# A minibinder against a tick thioredoxin domain-containing protein

The starting design is a 63-residue minibinder that rests its second and third helices on a thioredoxin domain-containing protein from hard ticks (Ixodidae). All structures and binding changes here are computed, and none is confirmed by measurement.

Target: MDLFRGKTLLKKDGTTMSADGALRNKRLICIYFAAQWCPPCRVFTPLLARAYRKAKDEGLPIEVVFVSSDRNVNDMTAYVKSDHEDWPSLPYGDALQAGLRARYKVAGIPTLVVVKADGALVSANGRPDVQTKGSRAFKDWLSCI

Starting design: GPPAEDLAEIRRLLAEFEEKNGPDFPMADFFDYLEENSSFTFLEITEYMLEVIQEMDAEAAAQ

Structure prediction before any mutation:
Amino acid sequence: MDLFRGKTLLKKDGTTMSADGALRNKRLICIYFAAQWCPPCRVFTPLLARAYRKAKDEGLPIEVVFVSSDRNVNDMTAYVKSDHEDWPSLPYGDALQAGLRARYKVAGIPTLVVVKADGALVSANGRPDVQTKGSRAFKDWLSCI
Amino acid sequence: GPPAEDLAEIRRLLAEFEEKNGPDFPMADFFDYLEENSSFTFLEITEYMLEVIQEMDAEAAAQ
């Protein structure tokens, strides 16, 4: 995976895994920019979690990677523990955060950027599709690649 | 804005859900509960829950 090559990702249980291991055989990577202080994020996260759970149960080759805009690591950790599904996160403060925001022109949160395994953009604006379609959004994106 | 009666119904369902499940629950489970126990659409749940969350934040800040 070119975007996250050589990176370590954080699992919900607090342990780590290599990005190469986490993203192996995934055709669709959904980069989720959010923070606990953002009320729209606290509404969207459960919707994404439900859609993600259904997609993973169906064996779809997708992954979500959370990129925090929380103001400190403790807030990020609390948010992941309370509201997130079992998707990995970029560790708090990793320099890749700014690079991903710049590359995909992320201006606000919540934002769901949907990319292929090589980083090619599928959708810069995946949140509305998840809100209207739920897990069908992942199937539709997969059909386009 | 969201109708006051709909916000009140969501609050009632939240209290009911907390009574059954305790205060520490994934919010996604409550969204499932809303779908199972109300006629609210996906879009209504999104709009109404945003308002409820903002109200609860304001209440917590006021203590």
């Amino acid at each position: 995976m070119d975007l996250f090559r050589g990176k370590t990702l954080l699992k919900k249980d607090g342990t780590t895994m290599s990005a190469d291991g986490a993203l192996r055989n995934k055709r669709l990577i959904c980069i989720y920019f959010a923070a606990q202080w953002c009320p729209p994020c606290r509404v969207f996260t459960p919707l994404l979690a439900r859609a993600y759970r259904k997609a993973k149960d169906e064996g779809l080759p997708i992954e979500v990677v959370f990129v925090s805009s929380d103001r400190n690591v403790n807030d990020m950790t609390a948010y992941v523990k309370s509201d997130h599904e079992d998707w990995p996160s970029l560790p708090y403060g990793d320099a890749l955060q700014a690079g991903l925001r710049a590359r995909y022109k992320v201006a606000g949160i919540p934002t769901l950027v949907v990319v292929k395994a090589d980083g090619a953009l599928v959708s810069a604006n995946g949140r509305p599709d998840v809100q209207t379609k739920g897990s069908r959004a992942f199937k539709d994106w997969l059909s386009c690649i | 804005g969201p109708p006051a009666e709909d916000l009140a119904e969501i609050r009632r369902l939240l209290a009911e859900f907390e009574e059954k499940n305790g205060p520490d629950f994934p919010m996604a489970d409550f969204f499932d509960y809303l779908e199972e126990n109300s006629s609210f659409t996906f879009l209504e749940i999104t709009e109404y829950m945003l308002e409820v969350i903002q109200e609860m934040d304001a209440e917590a800040a006021a203590q």

On binder helix 2, Met27, Ala28 and Phe31 gather around target Pro46, while Asp29, Asp32 and Glu35 form salt bridges with target Arg50 or Arg53. Helix 3 runs from target Leu47 toward Pro39 and Arg42. Every change is in the binder, and each mutant is built on the best design so far, called the baseline.

## The middle of helix 2

The first mutant is F31W. Binder Phe31 lies against target Val43, Pro46 and Leu47. Predicted affinity goes down sharply. The mutant has no reliable placement on the target, so its contacts cannot be read. The larger ring may be hard to accommodate in this particular sequence.

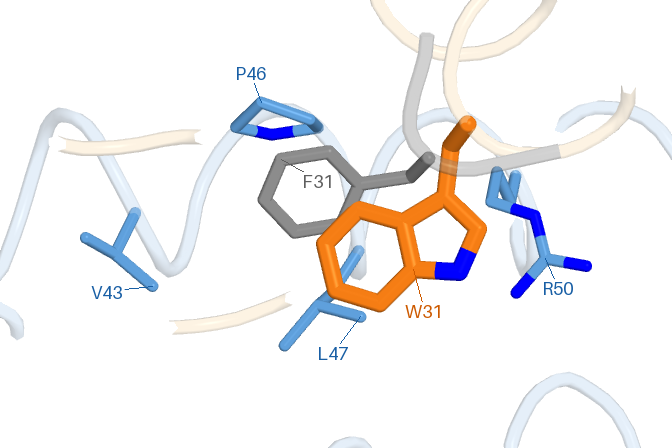
F31W near target Val43, Pro46, Leu47 and Arg50, with the old side chain in gray, the new one in orange and target residues in blue. These views use one predicted model apiece and draw its polar contacts as dashes; the text follows the consensus of the predictions, so the two can differ.

F31L comes with D32E, altering both that ring and the aspartate paired with target Arg50. The modelled interaction loses much of its strength against the baseline. The binding arrangement is again uncertain. Leucine offers less surface and glutamate moves the charge outward, but their effects cannot be separated.

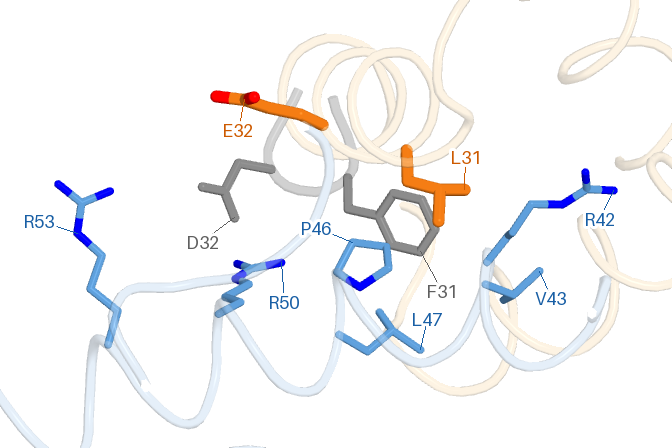
F31L and D32E near target Val43, Pro46, Leu47, Arg50 and Arg53.

## Along helix 3

F42L replaces a ring that touches target Leu47 and Gln131. Affinity is estimated to be much higher, and this mutant becomes the baseline. Binder Leu42 keeps only the Leu47 contact, while binder Ile53 now also reaches target Pro39. A smaller nonpolar side chain may let the helix settle more comfortably.

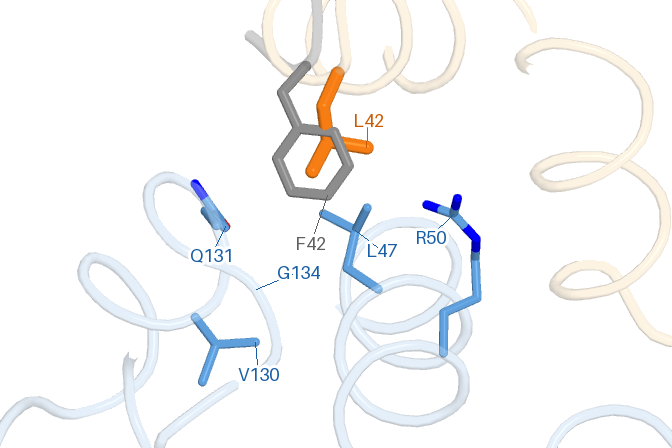
F42L beside target Leu47, Arg50 and Gln131.

D57F replaces the aspartate that forms a salt bridge with target Arg42. With it in the sequence, affinity is expected to be about unchanged, and the baseline stays. Binder Phe57 lies against target Trp37 and Pro39, so nonpolar contact plausibly makes up for the missing charge pair.

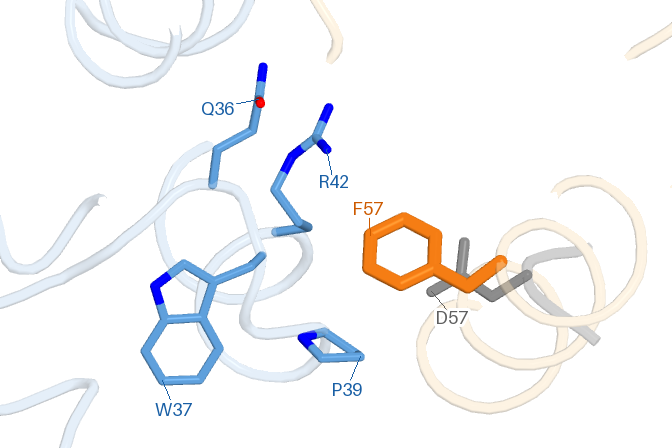
D57F near target Trp37, Pro39 and Arg42.

The next mutant combines I53F and D57P. Binder Ile53 touches target Pro39 and Arg42, and Asp57 pairs with that arginine. The mutant is predicted to lose affinity and is dropped. Phe53 adds target Val43 to its contacts, and binder Met27 gains a backbone hydrogen bond to target Ser82, but Pro57 holds no lasting contact. The lost bridge, a proline-strained helix or the larger ring could each be responsible.

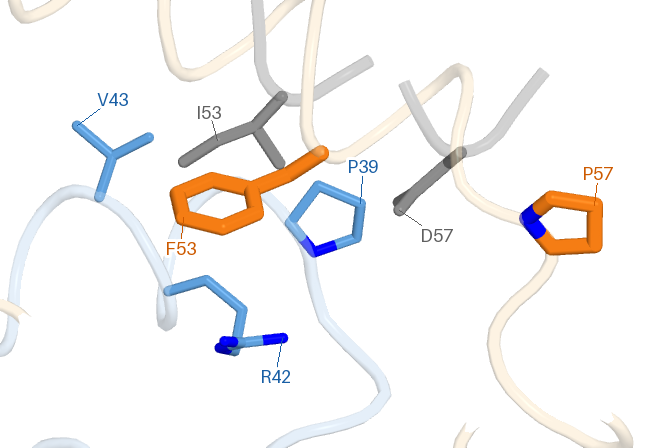
I53F and D57P near target Pro39, Arg42 and Val43.

## The acidic side of helix 2

E35Y changes a glutamate paired with target Arg50. The computed effect on affinity is strongly detrimental. No dependable binding geometry emerges. Tyrosine cannot supply the negative charge that complements arginine, which may contribute.

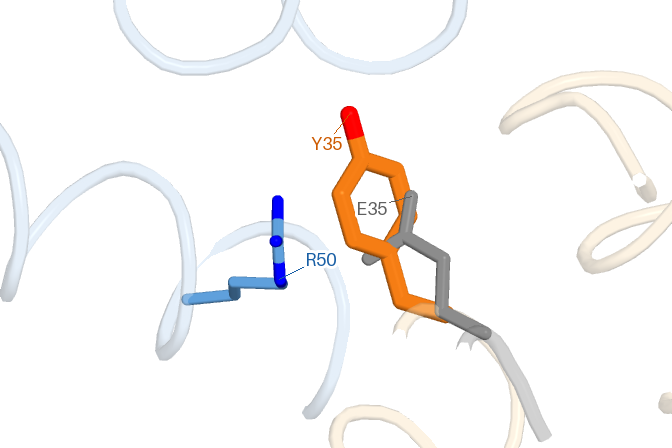
E35Y beside target Arg50.

D32W changes the other binder partner of target Arg50. Predicted affinity falls steeply. The binder's position is left in doubt, perhaps because a bulky neutral ring suits this basic patch poorly. Asp32 and Glu35 both stay.

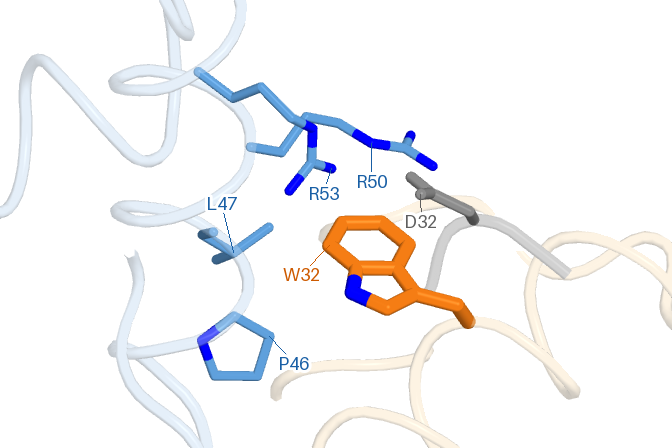
D32W near target Pro46, Leu47, Arg50 and Arg53.

## Facing the target's prolines and Leu47

L50A and Q54H come together. Binder Leu50 covers target Pro39, Pro40 and Val43, and Gln54 rests on Pro39. The modelled interaction is far weaker than the baseline's. Ala50 only grazes Val43, His54 has no stable partner, and binder Ile53 loses Pro39. Uncovering the prolines is a likely cost, though neither change is tested alone.

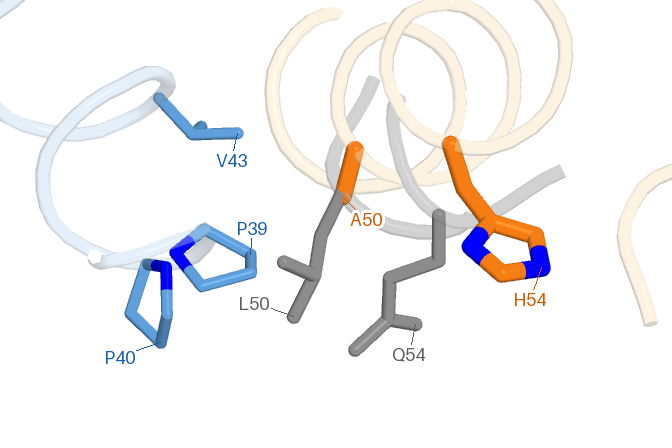
L50A and Q54H near target Pro39, Pro40 and Val43.

F31W returns, now with L43D on the baseline containing Leu42. Binder Phe31 touches target Val43, Pro46 and Leu47, while binder Leu43 has no consistent target contact. Affinity is estimated to be higher, and both changes carry forward.

Trp31 covers the same target residues, and Asp43 also stays out of steady contact. Binder Met27 gains a backbone hydrogen bond to target Ser82 and a contact with Asp83, while binder Ala28 and Ile53 lose target Pro46 and Pro39, respectively. Given the first mutant, tryptophan's effect seems to depend on its surroundings. Leu42, Asp43 or both may make the difference, and neither new change earns the credit alone.

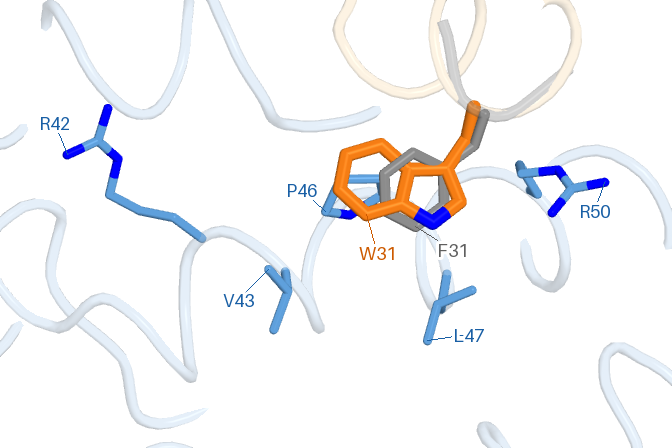
F31W near target Arg42, Val43, Pro46, Leu47 and Arg50.

L50I is paired with I53V. Binder Leu50 spans target Pro39, Pro40 and Val43, and Ile53 now touches only Arg42. With both changes, affinity is expected to be much lower. The complex cannot be modelled with confidence. Both side chains remain nonpolar, so altered shape or reach is a plausible cause.

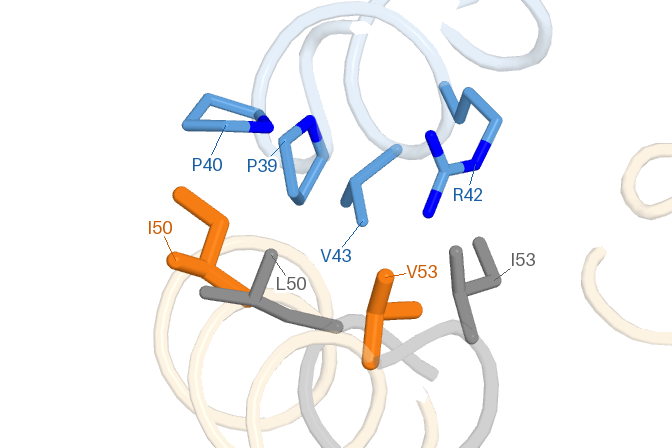
L50I and I53V near target Pro39, Pro40, Arg42 and Val43.

L42D replaces the leucine resting on target Leu47. The mutant is predicted to lose a great deal of affinity, and Leu42 stays. No trustworthy arrangement is found. Placing a carboxylate against a nonpolar side chain would probably cost hydration with little in return.

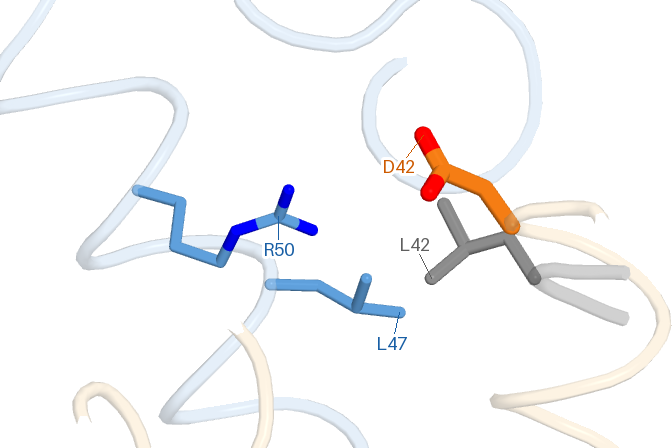
L42D beside target Leu47 and Arg50.

## Helix 2 and the loop before it

P26M changes a loop proline that only brushes target Ser82. The computed effect on affinity is beneficial, and this mutant becomes the baseline. Binder Met26 lies against Glu85 in a target loop. Its long, flexible side chain probably extends the interface beyond proline's reach.

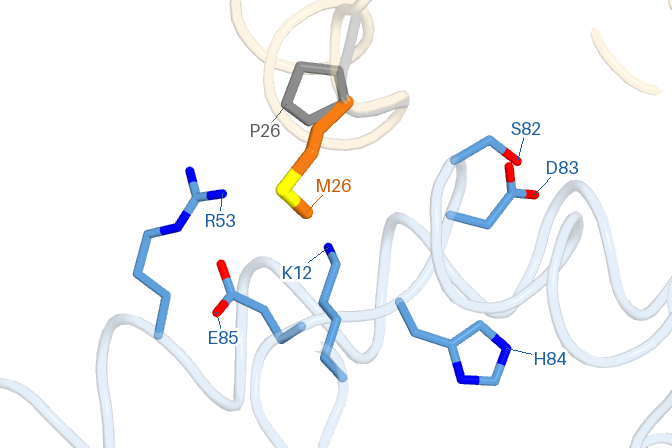
P26M near target Lys12, Ser82, Asp83, His84 and Glu85.

D32N changes an aspartate that now bridges to both target Arg50 and Arg53. Predicted affinity drops markedly. The mutant's placement is unreliable. Asparagine is nearly the same size but neutral, which suggests that charge matters here.

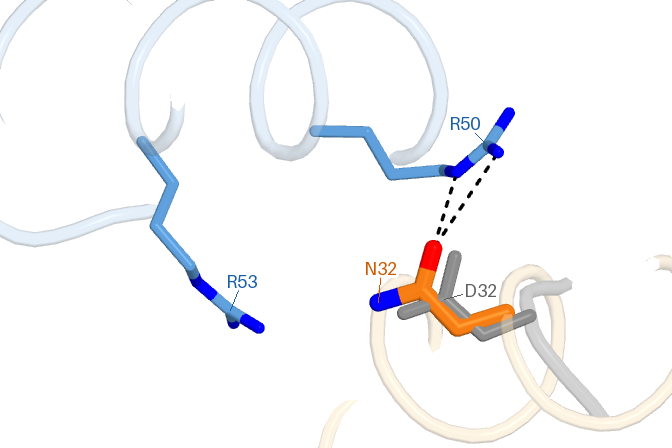
D32N beside target Arg50 and Arg53.

M27V replaces a methionine that touches target Pro46 and Asp83 and makes a backbone hydrogen bond with Ser82. The interaction is computed to lose considerable strength. Val27 keeps Pro46 and the hydrogen bond but misses Asp83. Binder Trp31 trades target Val43 for Leu47 and Arg50, while binder Leu42 and Leu50 lose target Leu47 and Pro40, respectively. The short, branched side chain may unsettle how the whole binder sits.

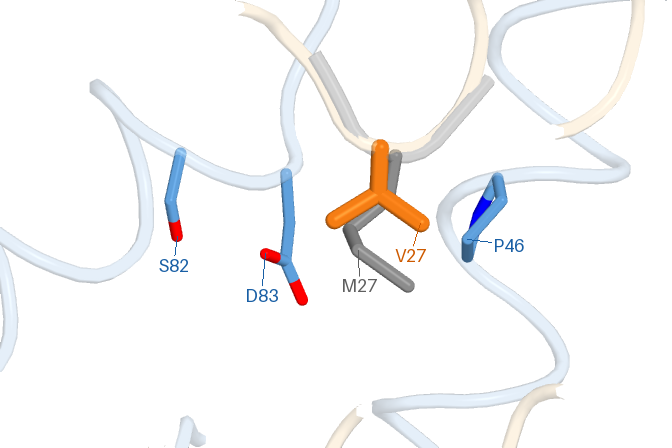
M27V near target Pro46, Ser82 and Asp83.

E35Q swaps the glutamate bridging to target Arg50 for its neutral amide. Affinity is estimated to be far below the baseline's. The bound arrangement is uncertain. As with tyrosine, the missing charge probably contributes, and this time added bulk is no explanation.

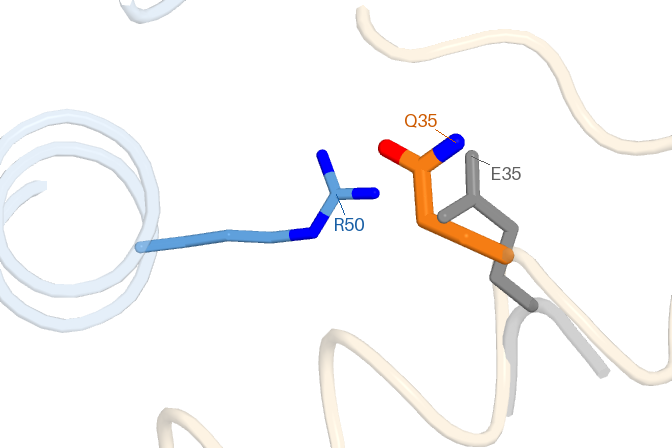
E35Q beside target Arg50.

## Across both contact helices

W31F comes with Q54D. Binder Trp31 currently touches target Val43 and Pro46, and Gln54 rests on target Pro39. Once both changes are in, affinity is expected to be lower. Phe31 touches Pro46 and Leu47 instead, and Asp54 has no persistent contact. Binder Ala28 regains target Pro46, but Met27 loses target Asp83. Either the smaller ring or the shorter, charged residue could account for the decline.

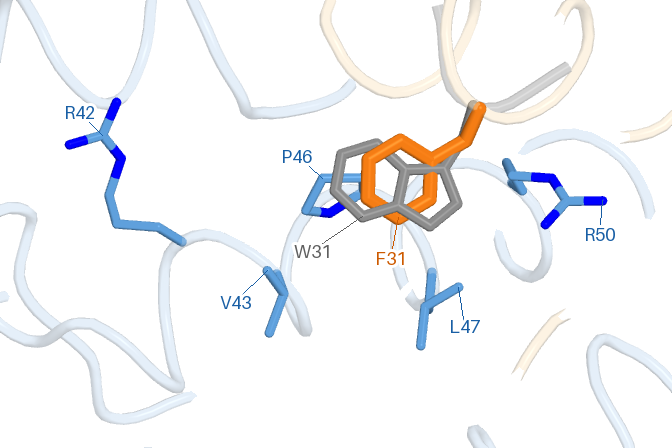
W31F near target Arg42, Val43, Pro46, Leu47 and Arg50.

E35G and L50P replace the glutamate paired with target Arg50 and the leucine covering target Pro39, Pro40 and Val43. The mutant is predicted to lose affinity and is dropped. Gly35 makes no steady contact, and Pro50 keeps only Val43. Binder Gln54 loses target Pro39, while Trp31 picks up target Leu47. Both new residues also tend to weaken helices. Still, the decline is milder than with E35Y or E35Q alone, which the contacts do not explain, so lost charge cannot be the whole story at position 35.

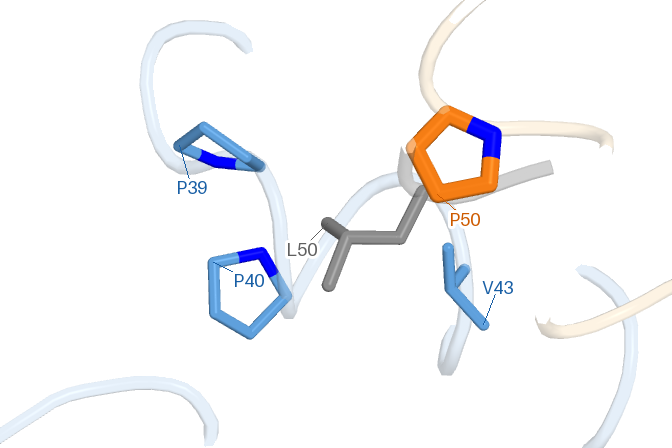
L50P near target Pro39, Pro40 and Val43.

M27K changes the methionine that meets target Pro46, Ser82 and Asp83. The computed effect on affinity is severely detrimental, and Met27 stays. Lys27 keeps all those contacts and adds a salt bridge with Asp83, so the contacts do not explain the result. Partly burying a charge may cost more than the bridge returns.

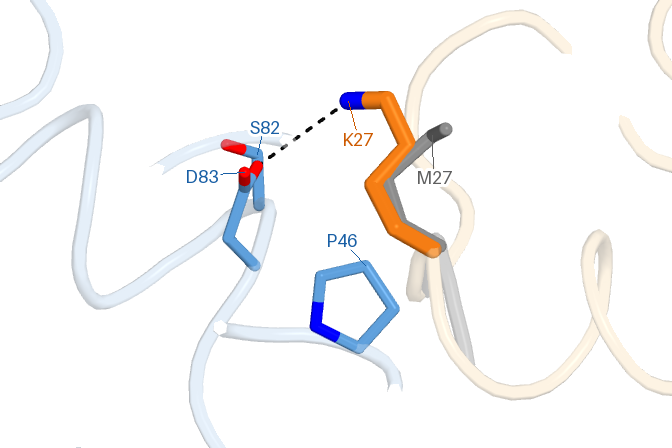
M27K near target Pro46, Ser82 and Asp83.

## The assembled interface

The best design overall carries P26M, F31W, F42L and L43D. It is predicted to bind much more strongly than the starting design, and its interface is modelled with confidence.

Final design: GPPAEDLAEIRRLLAEFEEKNGPDFMMADFWDYLEENSSFTLDEITEYMLEVIQEMDAEAAAQ

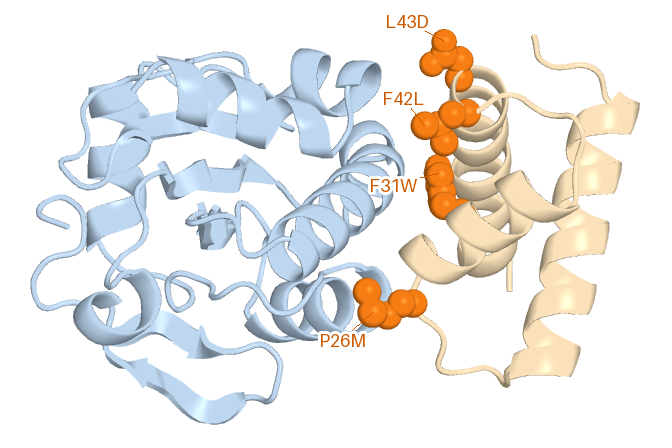
The whole final complex, with the target in pale blue, the binder in pale orange and the side chains that differ from the start as orange spheres.

## What this target wants

The predictions favor nonpolar side chains of the right shape along the target's helical surface. Binder Leu50 covers target Pro39, Pro40 and Val43, flanked by binder Thr46, Ile53 and Gln54. Against target Leu47, binder position 42 does better with leucine than with phenylalanine or aspartate. Position 31 carries an aromatic ring over target Val43 and Pro46, with tryptophan favored only in the company of Leu42 and Asp43. At the edge, long uncharged side chains suit the site: binder Met27 meets target Pro46 and Asp83, and Met26 reaches target Glu85.

The predictions also favor acids facing target Arg50 and Arg53. Binder Asp32 and Glu35 have the clearest support, while Asp29 is present but untested. Binder position 57 is more tolerant, accepting either aspartate against target Arg42 or phenylalanine against target Trp37 and Pro39.

They argue against neutralizing binder position 32 or 35, putting an acid at 42, or using valine or lysine at 27. Every mutant that replaces Leu50 or introduces a helix proline also has lower predicted affinity, though always alongside another change. An extra contact, even a salt bridge, does not by itself make a design better.